Shaping an antibody Fv against nitrile hydratase subunit beta

The binder covers a mostly helical surface of nitrile hydratase subunit beta from Paenibacillus, where alanines, leucines and an isoleucine lie among glutamates, a glutamine and a histidine.

Target sequence: MSNRRISSHLDEVAWIAKLADLKEDHYRNSLLLGAILELLLEKGLLTAQELAAKIHTLEASDQSILPTSNGNRHRH

Starting Fv: VH: EVKLEESGGGLVQPGGSMKLSCVASGFNSSVLLINWVRQSPEKGLEWVAEILAVGNIIVTYYAESVKGRFTISSDKSKRSVYLQMNNLRAEDTGIYFCSLFLDVFFYWGQGTLVTVSS VL: QAVVTQESALTTSPGETVTLTCRSSTGAITKKNFANWVQEKPDHLFTGLIGGTTNRMPGVPARFSGSLIGDKAALTITGAQTDDEAIYFCALEYPKPTVFGGGTKLTVL

Co-folded model of the target and the binder:
């Protein structure tokens, strides 16, 4: 009983640590993307309007596909 | 249907502060691109500030005439954009509009009047 | 910083075709400038007409069209109506900062 409770606490700590690592990796990726975006905007290689319009187009294309009962699995 | 509703305008003395709000609804997008534009008799239409929000990435731009005094911000959960205006001057008087960029189009609110007068 | 120039006033008649122009002090307007056109009617009512130089907003009548003519952006009203009497602004989104023209007052007699 005590070993199982200790093991359960260690499993929970491991999950919390994985979530913390994922959150840190997400932050690092967000920082990198933000820096790249700001540099592209500063250099005039794209505009805020170009980016916003492109994202809108990609989102509209994805939403034109009807949802499937199998979620995100690949289909023929 | 896209809707924009500005609020928070009114009368304020020079050197004062005021916060404008813009609530944007009727669209679904992971990117938010909103501008504040003001209109005055002397200067016509003048761009004030822009916020581009893509997920957690926020990029802001300011007109030189307001840089250091105005701050644009957003609250994604409230679908709102704010313009904090500090150290207001008489030349900041005008009708303030928020303008949403969606797809390739600009949508305009009805404006909120800001009067800076002694 | 760019200066955007528009005709200060134009007069037309119902049924006529009228073209409003928009010029940049920094050079030719291209699609990269993201020219857009907005209409102001009384009591400061602003309605977007054209985005991205040529794209008509949903709900805007087909008589409005946007284009590039030479070095300028243009708004053409084909078959003007009395209801089109308004002030029309051109704006360039690129390069920053965004710049509006002084507006063209269109009179329809």
């Amino acid at each position: 009983m005590s070993n199982r409770r200790i093991s359960s606490h260690l499993d929970e700590v491991a999950w919390i640590a994985k979530l913390a690592d994922l959150k840190e990796d997400h932050y690092r990726n967000s920082l990198l993307l933000g820096a790249i975006l700001e540099l592209l905007l500063e250099k005039g290689l794209l505009t805020a309007q170009e980016l916003a319009a492109k994202i809108h187009t990609l989102e509209a294309s994805d939403q034109s596909i009807l949802p499937t009962s199998n979620g995100n699995r690949h289909r023929h | 249907e896209v809707k924009l509703e500005e609020s928070g305008g009114g009368l304020v003395q020079p050197g004062g502060s005021m916060k404008l709000s813009c609530v944007a609804s009727g669209f679904n997008s992971s990117v938010l691109l909103i501008n504040w534009v003001r209109q005055s008799p002397e200067k016509g239409l003048e761009w004030v500030a822009e916020i581009l929000a893509v997920g957690n990435i926020i990029v802001t731009y300011y007109a030189e005439s307001v840089k250091g005094r105005f701050t644009i911000s957003s609250d994604k959960s409230k679908r709102s954009v704010y313009l904090q205006m500090n150290n207001l001057r008489a030349e900041d008087t005008g009708i303030y509009f928020c303008s949403l960029f969606l797809d390739v189009f600009f949508y305009w609110g009805q404006g909120t009047l800001v009067t800076v007068s002694s | 910083q760019a200066v955007v120039t528009q005709e200060s006033a134009l007069t037309t008649s119902p049924g006529e075709t009228v073209t409003l122009t928009c010029r940049s002090s920094t050079g030719a307007i291209t699609k990269k400038n993201f020219a857009n056109w907005v209409q102001e009617k009384p009591d400061h009512l602003f309605t977007g007409l054209i985005g991205g130089t040529t794209n008509r907003m949903p709900g805007v009548p087909a008589r409005f069209s946007g284009s590039l003519i030479g070095d300028k952006a243009a708004l053409t009203i084909t078959g003007a109506q009395t209801d089109d009497e308004a002030i029309y602004f051109c704006a360039l989104e690129y390069p920053k900062p965004t710049v509006f023209g002084g507006g063209t007052k269109l009179t329809v007699l």

All structures and binding outcomes here come from computation, and none is measured. Numbering is sequential along each chain. Binder residues carry VH or VL, and unprefixed residues are the target's. Each mutant is built on the template, the best design so far.

1. Q: In CDR-H2, VH L52 rests on A48 and VH V54 on I55. VH F106 grazes Q49, and VL E93 lies against it. If the template acquires VH L52→F, VH V54→Y, VH F106→L and VL E93→R, which way does binding move? A: Downward, by prediction. No reliable pose emerges, so it is only an inference that the new aromatic rings crowd the helix.

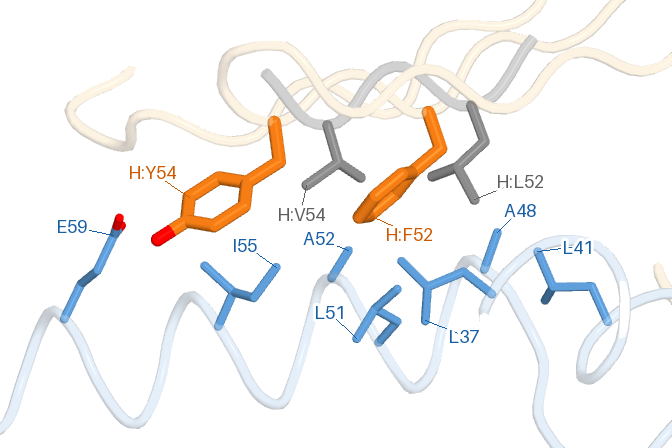
VH L52→F and VH V54→Y near A48 and I55, with old side chains gray, new ones orange and target residues blue. Throughout, dashed lines are the polar contacts of just the one model drawn; only those that persist from model to model count as bonds in the text.

2. Q: VH V59 touches L41, while VL F34 in CDR-L1 covers Q49 and E50. Would a mutant with VH V59→I and VL F34→R bind more weakly or more strongly? A: Probably neither; predicted binding is roughly equal, and the template stays. The isoleucine adds L37, the arginine hydrogen-bonds to T47 and salt-bridges E50, and VH F106 settles against Q49. The polar gains may merely repay the lost aromatic packing.

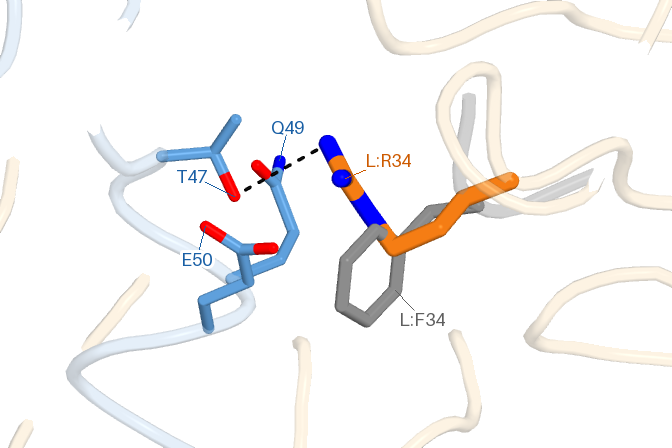
VL F34→R beside T47, Q49 and E50.

3. Q: VH N28 skims E59 and Q63, VH D103 in CDR-H3 leans on H56, and VL K96 just reaches Q49. Is a mutant with VH N28→Y, VH D103→A and VL K96→Y worse than the template? A: Yes, it is predicted to be worse. Its placement is too uncertain for contacts to explain why.

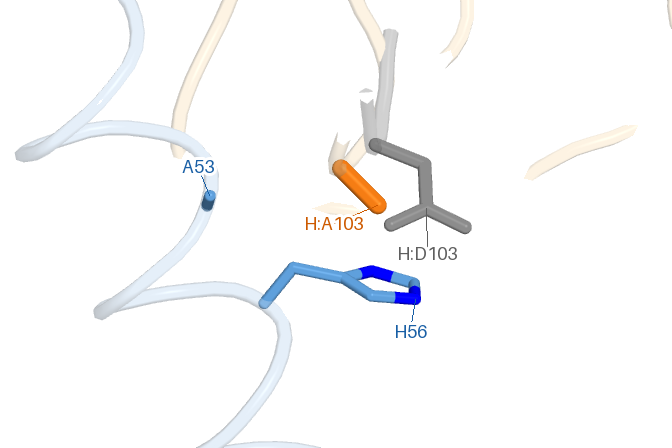
VH D103→A near A53 and H56.

4. Q: VH F101 in CDR-H3 spans Q49, A52 and A53, and VL F34 covers Q49 and E50. Do VH F101→I and VL F34→R weaken the interaction? A: Yes, the computed interaction weakens, leaving no dependable pose. The arginine is tolerated in mutant 2, albeit with another partner, so suspicion falls on VH F101→I. A branched side chain may cover the alanines less well than a flat ring.

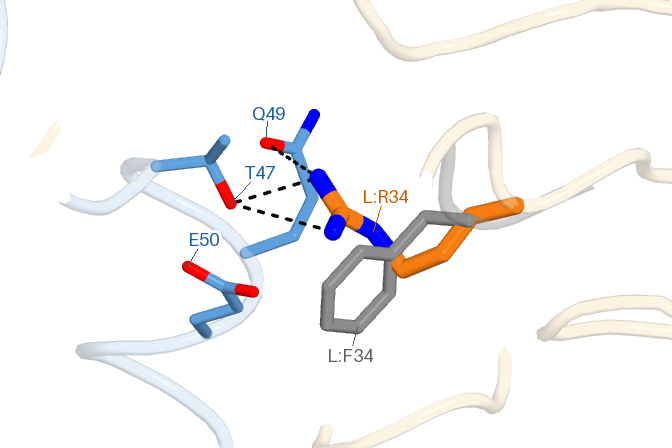
VL F34→R with T47, Q49 and E50.

5. Q: VH N56 has no stable contact, VH D103 leans on H56, and VL F34 covers Q49 and E50. I need a binder at least as good as the template. Does a mutant with VH N56→L, VH D103→S and VL F34→H clear that bar? A: Yes, it is predicted to match the template, which stays. The leucine reaches H26 and S30, the serine meets A53, and the histidine keeps the old contacts while hydrogen-bonding to T47. VH V59 gains E38, but VH F101 loses A52, so gains and losses plausibly cancel.

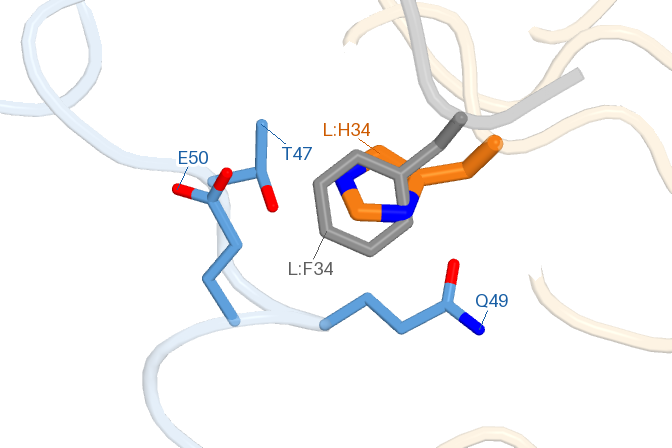
VL F34→H beside T47, Q49 and E50.

6. Q: VH L52 sits on A48, VH L102 on H56, and VL F34 on Q49 and E50. With VH L52→V, VH L102→F and VL F34→L, where does binding go? A: Down, the calculation suggests. The new contacts are unresolved, though the smaller valine and leucine might leave gaps over A48 and Q49.

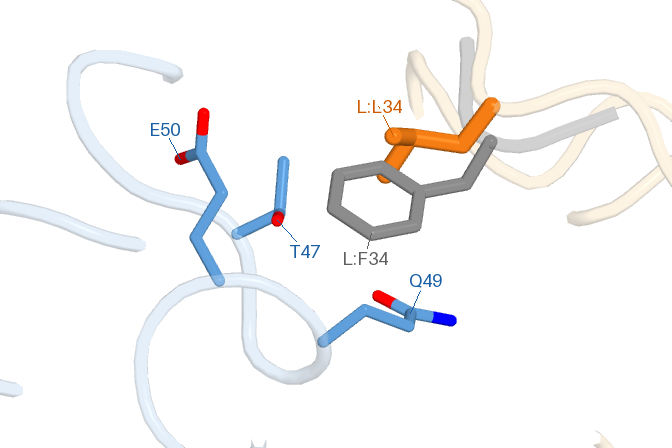
VL F34→L near T47, Q49 and E50.

7. Q: VH S30 hydrogen-bonds to E59, and VH L33 nestles against A48, Q49 and A52. VH I57 meets the target's L33 and G34, and VL E93 touches Q49. Would VH S30→R, VH L33→F, VH I57→Y and VL E93→I make binding weaker or stronger? A: Far weaker, by prediction, with no trustworthy pose. Added bulk at close contacts and loss of the serine hydroxyl are possible causes, which this mutant cannot separate.

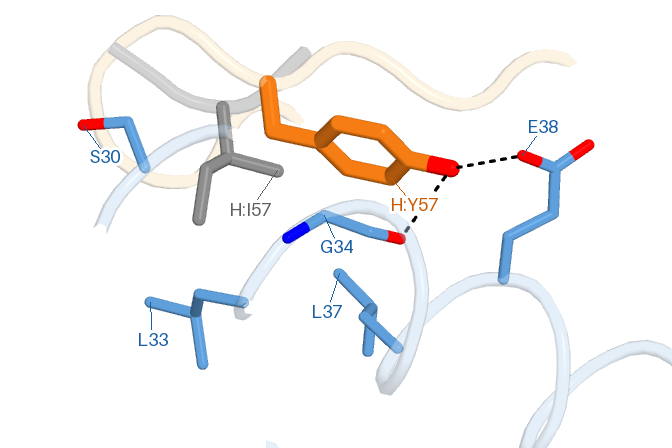
VH I57→Y near the target's L33, G34, L37 and E38.

8. Q: VH V31 in CDR-H1 fits against A52 and I55, while VL Y94 in CDR-L3 covers the loop residues G44 and T47. Is a mutant with VH V31→W and VL Y94→Q a poorer binder? A: Yes, it is expected to be. Its geometry is uncertain, but tryptophan may overfill the valine's space, and glutamine may cover the loop less well.

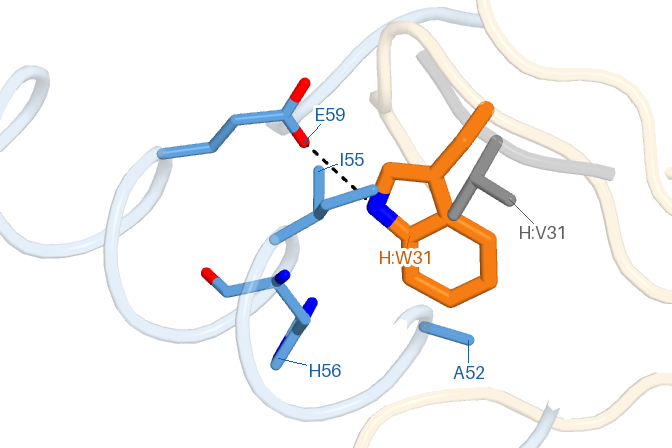
VH V31→W near A52, I55, H56 and E59.

9. Q: In CDR-H2, VH N56 lacks a lasting partner and VH I57 meets the target's L33 and G34. VH F106 grazes Q49, which VL E93 lies against. Do VH N56→R, VH I57→L, VH F106→Y and VL E93→A weaken the interaction? A: No, the modelled interaction tightens, and this mutant becomes the template. The arginine lies along Y27 and S30, and the leucine meets L37 and E38. The tyrosine hydrogen-bonds to Q49, which the alanine still touches. Broader helix coverage and a polar partner for the glutamine probably help, although no swap is isolated.

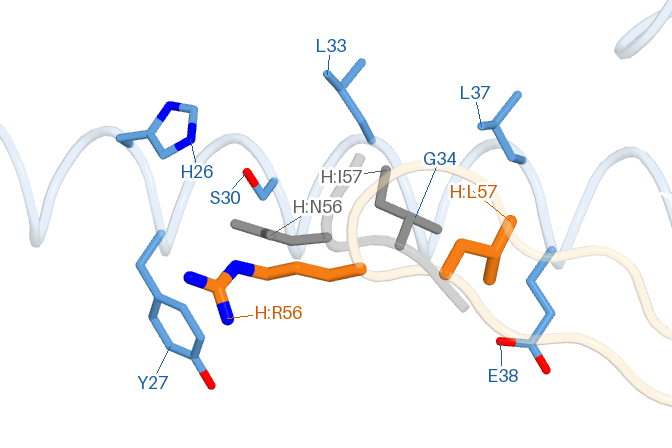
VH I57→L and VH N56→R with the target's Y27, S30, L37 and E38.

10. Q: VH N28 now has no stable contact, and VH L102 in CDR-H3 rests on H56. Does a mutant with VH N28→T and VH L102→Y at least equal the template? A: Yes, and it surpasses it in predicted binding, so both swaps carry forward. The threonine brushes E59 and Q63, while the tyrosine stays on H56. An aromatic ring may suit histidine better than leucine does, but either swap could contribute.

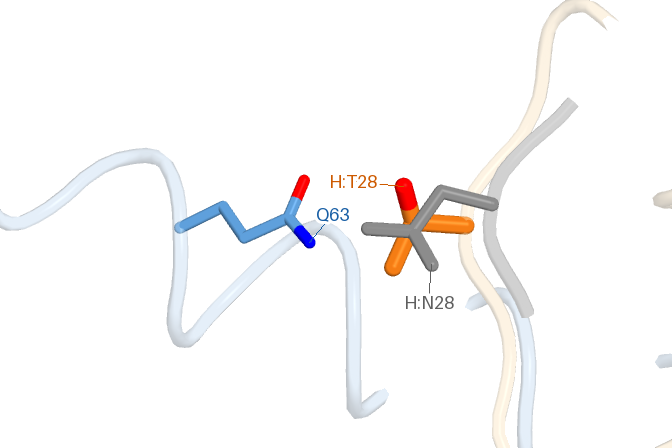
VH N28→T near Q63.

11. Q: VH V54 lightly touches L37, L51 and I55, while VH A53 and VL T98 make no persistent contact. If the template takes VH A53→V, VH V54→Y and VL T98→V, which way does binding move? A: Downward, as computed. The tyrosine presses on L37 and I55, and neither valine engages. VH E50 and VL K96 gain hydrogen bonds to Q49, but VH S29 and VH V31 lose H56, and VH F101 loses A52. Extra bulk in CDR-H2 may lever neighbouring loops away, consistent with mutant 1.

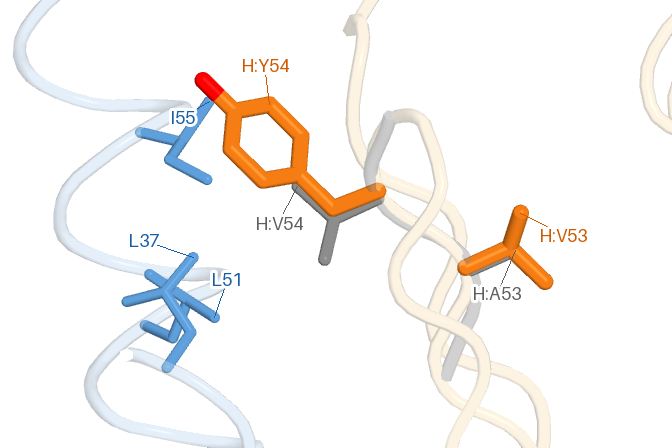
VH V54→Y and VH A53→V near L37, L51 and I55.

12. Q: VH S29 hydrogen-bonds to H56 and E59, and VH Y106 to Q49. VH V31 touches A52, I55 and H56, and VH L33 touches A48, Q49 and A52. Would VH S29→A, VH V31→S, VH L33→W and VH Y106→F give weaker or stronger binding? A: Much weaker, by prediction, and no convincing pose results. The swaps remove hydrogen-bonding hydroxyls, shrink a nonpolar contact and put a large ring against the helix, any of which could hurt.

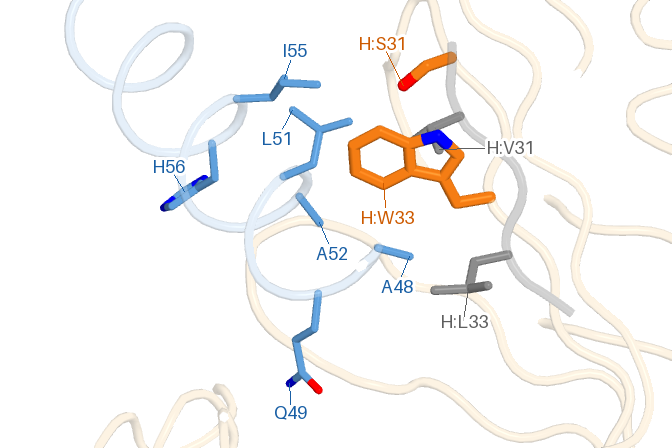
VH L33→W and VH V31→S near A48, Q49, A52 and I55.

13. Q: VH S29 bonds to H56 and E59, and VH V59 skims L41. VH Y102 rests on H56, to which VH D103 makes a backbone hydrogen bond. Is a mutant with VH S29→L, VH V59→R, VH Y102→D and VH D103→L worse than the template? A: Yes, its computed binding is far worse. The pose shifts: VH D102 takes Q49, A52 and A53 and bonds to H56, VH L103 meets Q49, E50 and A53, and VH R59 lies on L41. Meanwhile VH L29 disengages, VH S30 loses its backbone bond to E59, and VH F101 leaves both alanines. The new contacts apparently cannot replace those anchors.

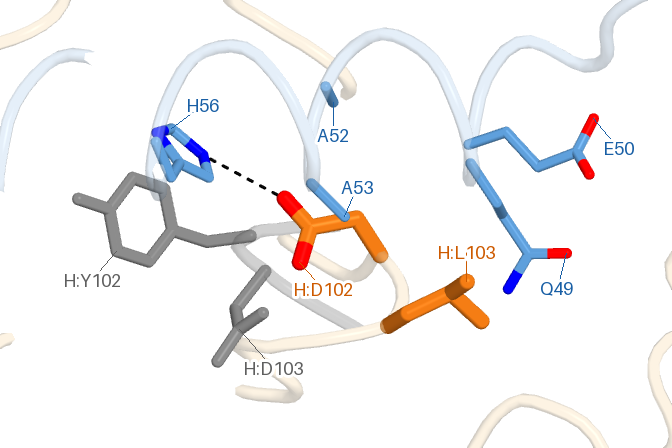
VH Y102→D and VH D103→L near Q49, A53 and H56, with the old binder laid onto the new pose.

14. Q: VH V31 touches A52, I55 and H56, VH D103 has its backbone bond to H56, and VH V104 grazes A53. Do VH V31→F, VH D103→L and VH V104→S weaken the interaction? A: Yes, the predicted weakening is large. The phenylalanine meets L51, A52 and I55, both it and the leucine make backbone bonds to H56, and the serine still grazes A53. VH L33 loses A52. Crowding by the ring would echo mutant 8, but the contacts hardly explain so large a drop.

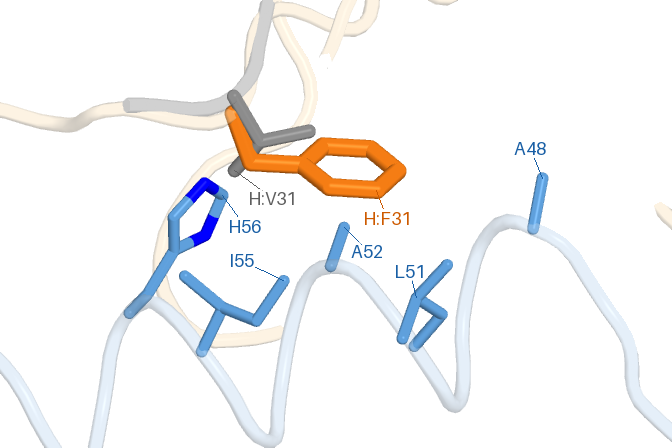
VH V31→F beside L51, A52, I55 and H56.

15. Q: VL I29 in CDR-L1, and VL P97 and VL T98 in CDR-L3, have no steady hold on the target. Is a mutant with VL I29→V, VL P97→Q and VL T98→V at least as good as the template? A: Yes, it is predicted to be better, and it becomes the template. Of the new residues, only VL V98 even brushes the target, at Q49. Elsewhere, VH E50 hydrogen-bonds to Q49, VL K32 gains the target's E50, and VL F34 gains A53, while VL Y94 loses T47. The benefit seems indirect, perhaps through reshaped loops.

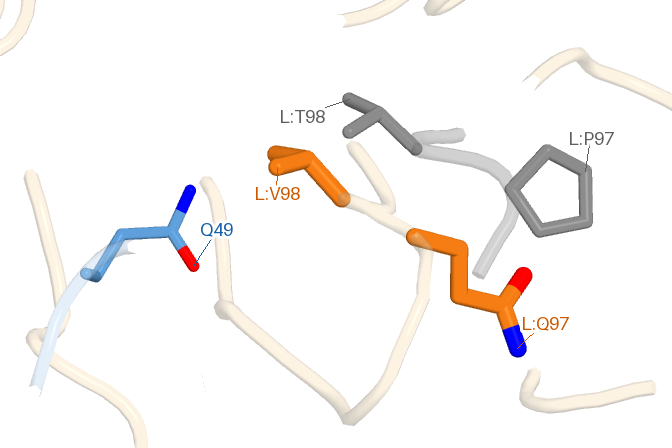
VL T98→V and VL P97→Q near Q49.

The best design is mutant 15, which also carries the swaps of mutants 9 and 10. Its predicted binding is far better than the starting Fv's, and its interface is modelled with moderate confidence.

Final Fv: VH: EVKLEESGGGLVQPGGSMKLSCVASGFTSSVLLINWVRQSPEKGLEWVAEILAVGRLIVTYYAESVKGRFTISSDKSKRSVYLQMNNLRAEDTGIYFCSLFYDVFYYWGQGTLVTVSS VL: QAVVTQESALTTSPGETVTLTCRSSTGAVTKKNFANWVQEKPDHLFTGLIGGTTNRMPGVPARFSGSLIGDKAALTITGAQTDDEAIYFCALAYPKQVVFGGGTKLTVL

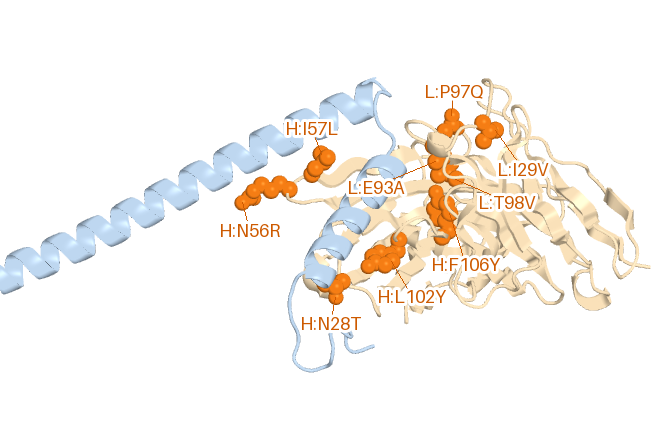
The final complex, with the target pale blue, the binder pale orange and side chains that differ from the start as orange spheres.

The predictions favor close nonpolar packing along the helix from A48 to I55, with modest aliphatic side chains at VH V31, VH L33 and VH L52 and a ring at VH F101. Around this core, they favor small hydrogen-bonding residues at VH S29 and VH S30 for H56 and E59, an aromatic VH Y102 against H56, and polar partners for Q49 in VH Y106 and VH E50, beside a small VL A93. The long VH R56 and nonpolar VH L57 cover the other helix, while VL F34 can give way to arginine or histidine in some combinations.

They disfavor mutants that put large rings at VH V31, VH L33 or VH V54, remove the ring of VH F101, place leucine at VH D103 or strip the CDR-H1 serines. Because every mutant combines swaps, each of these single-position preferences remains an inference.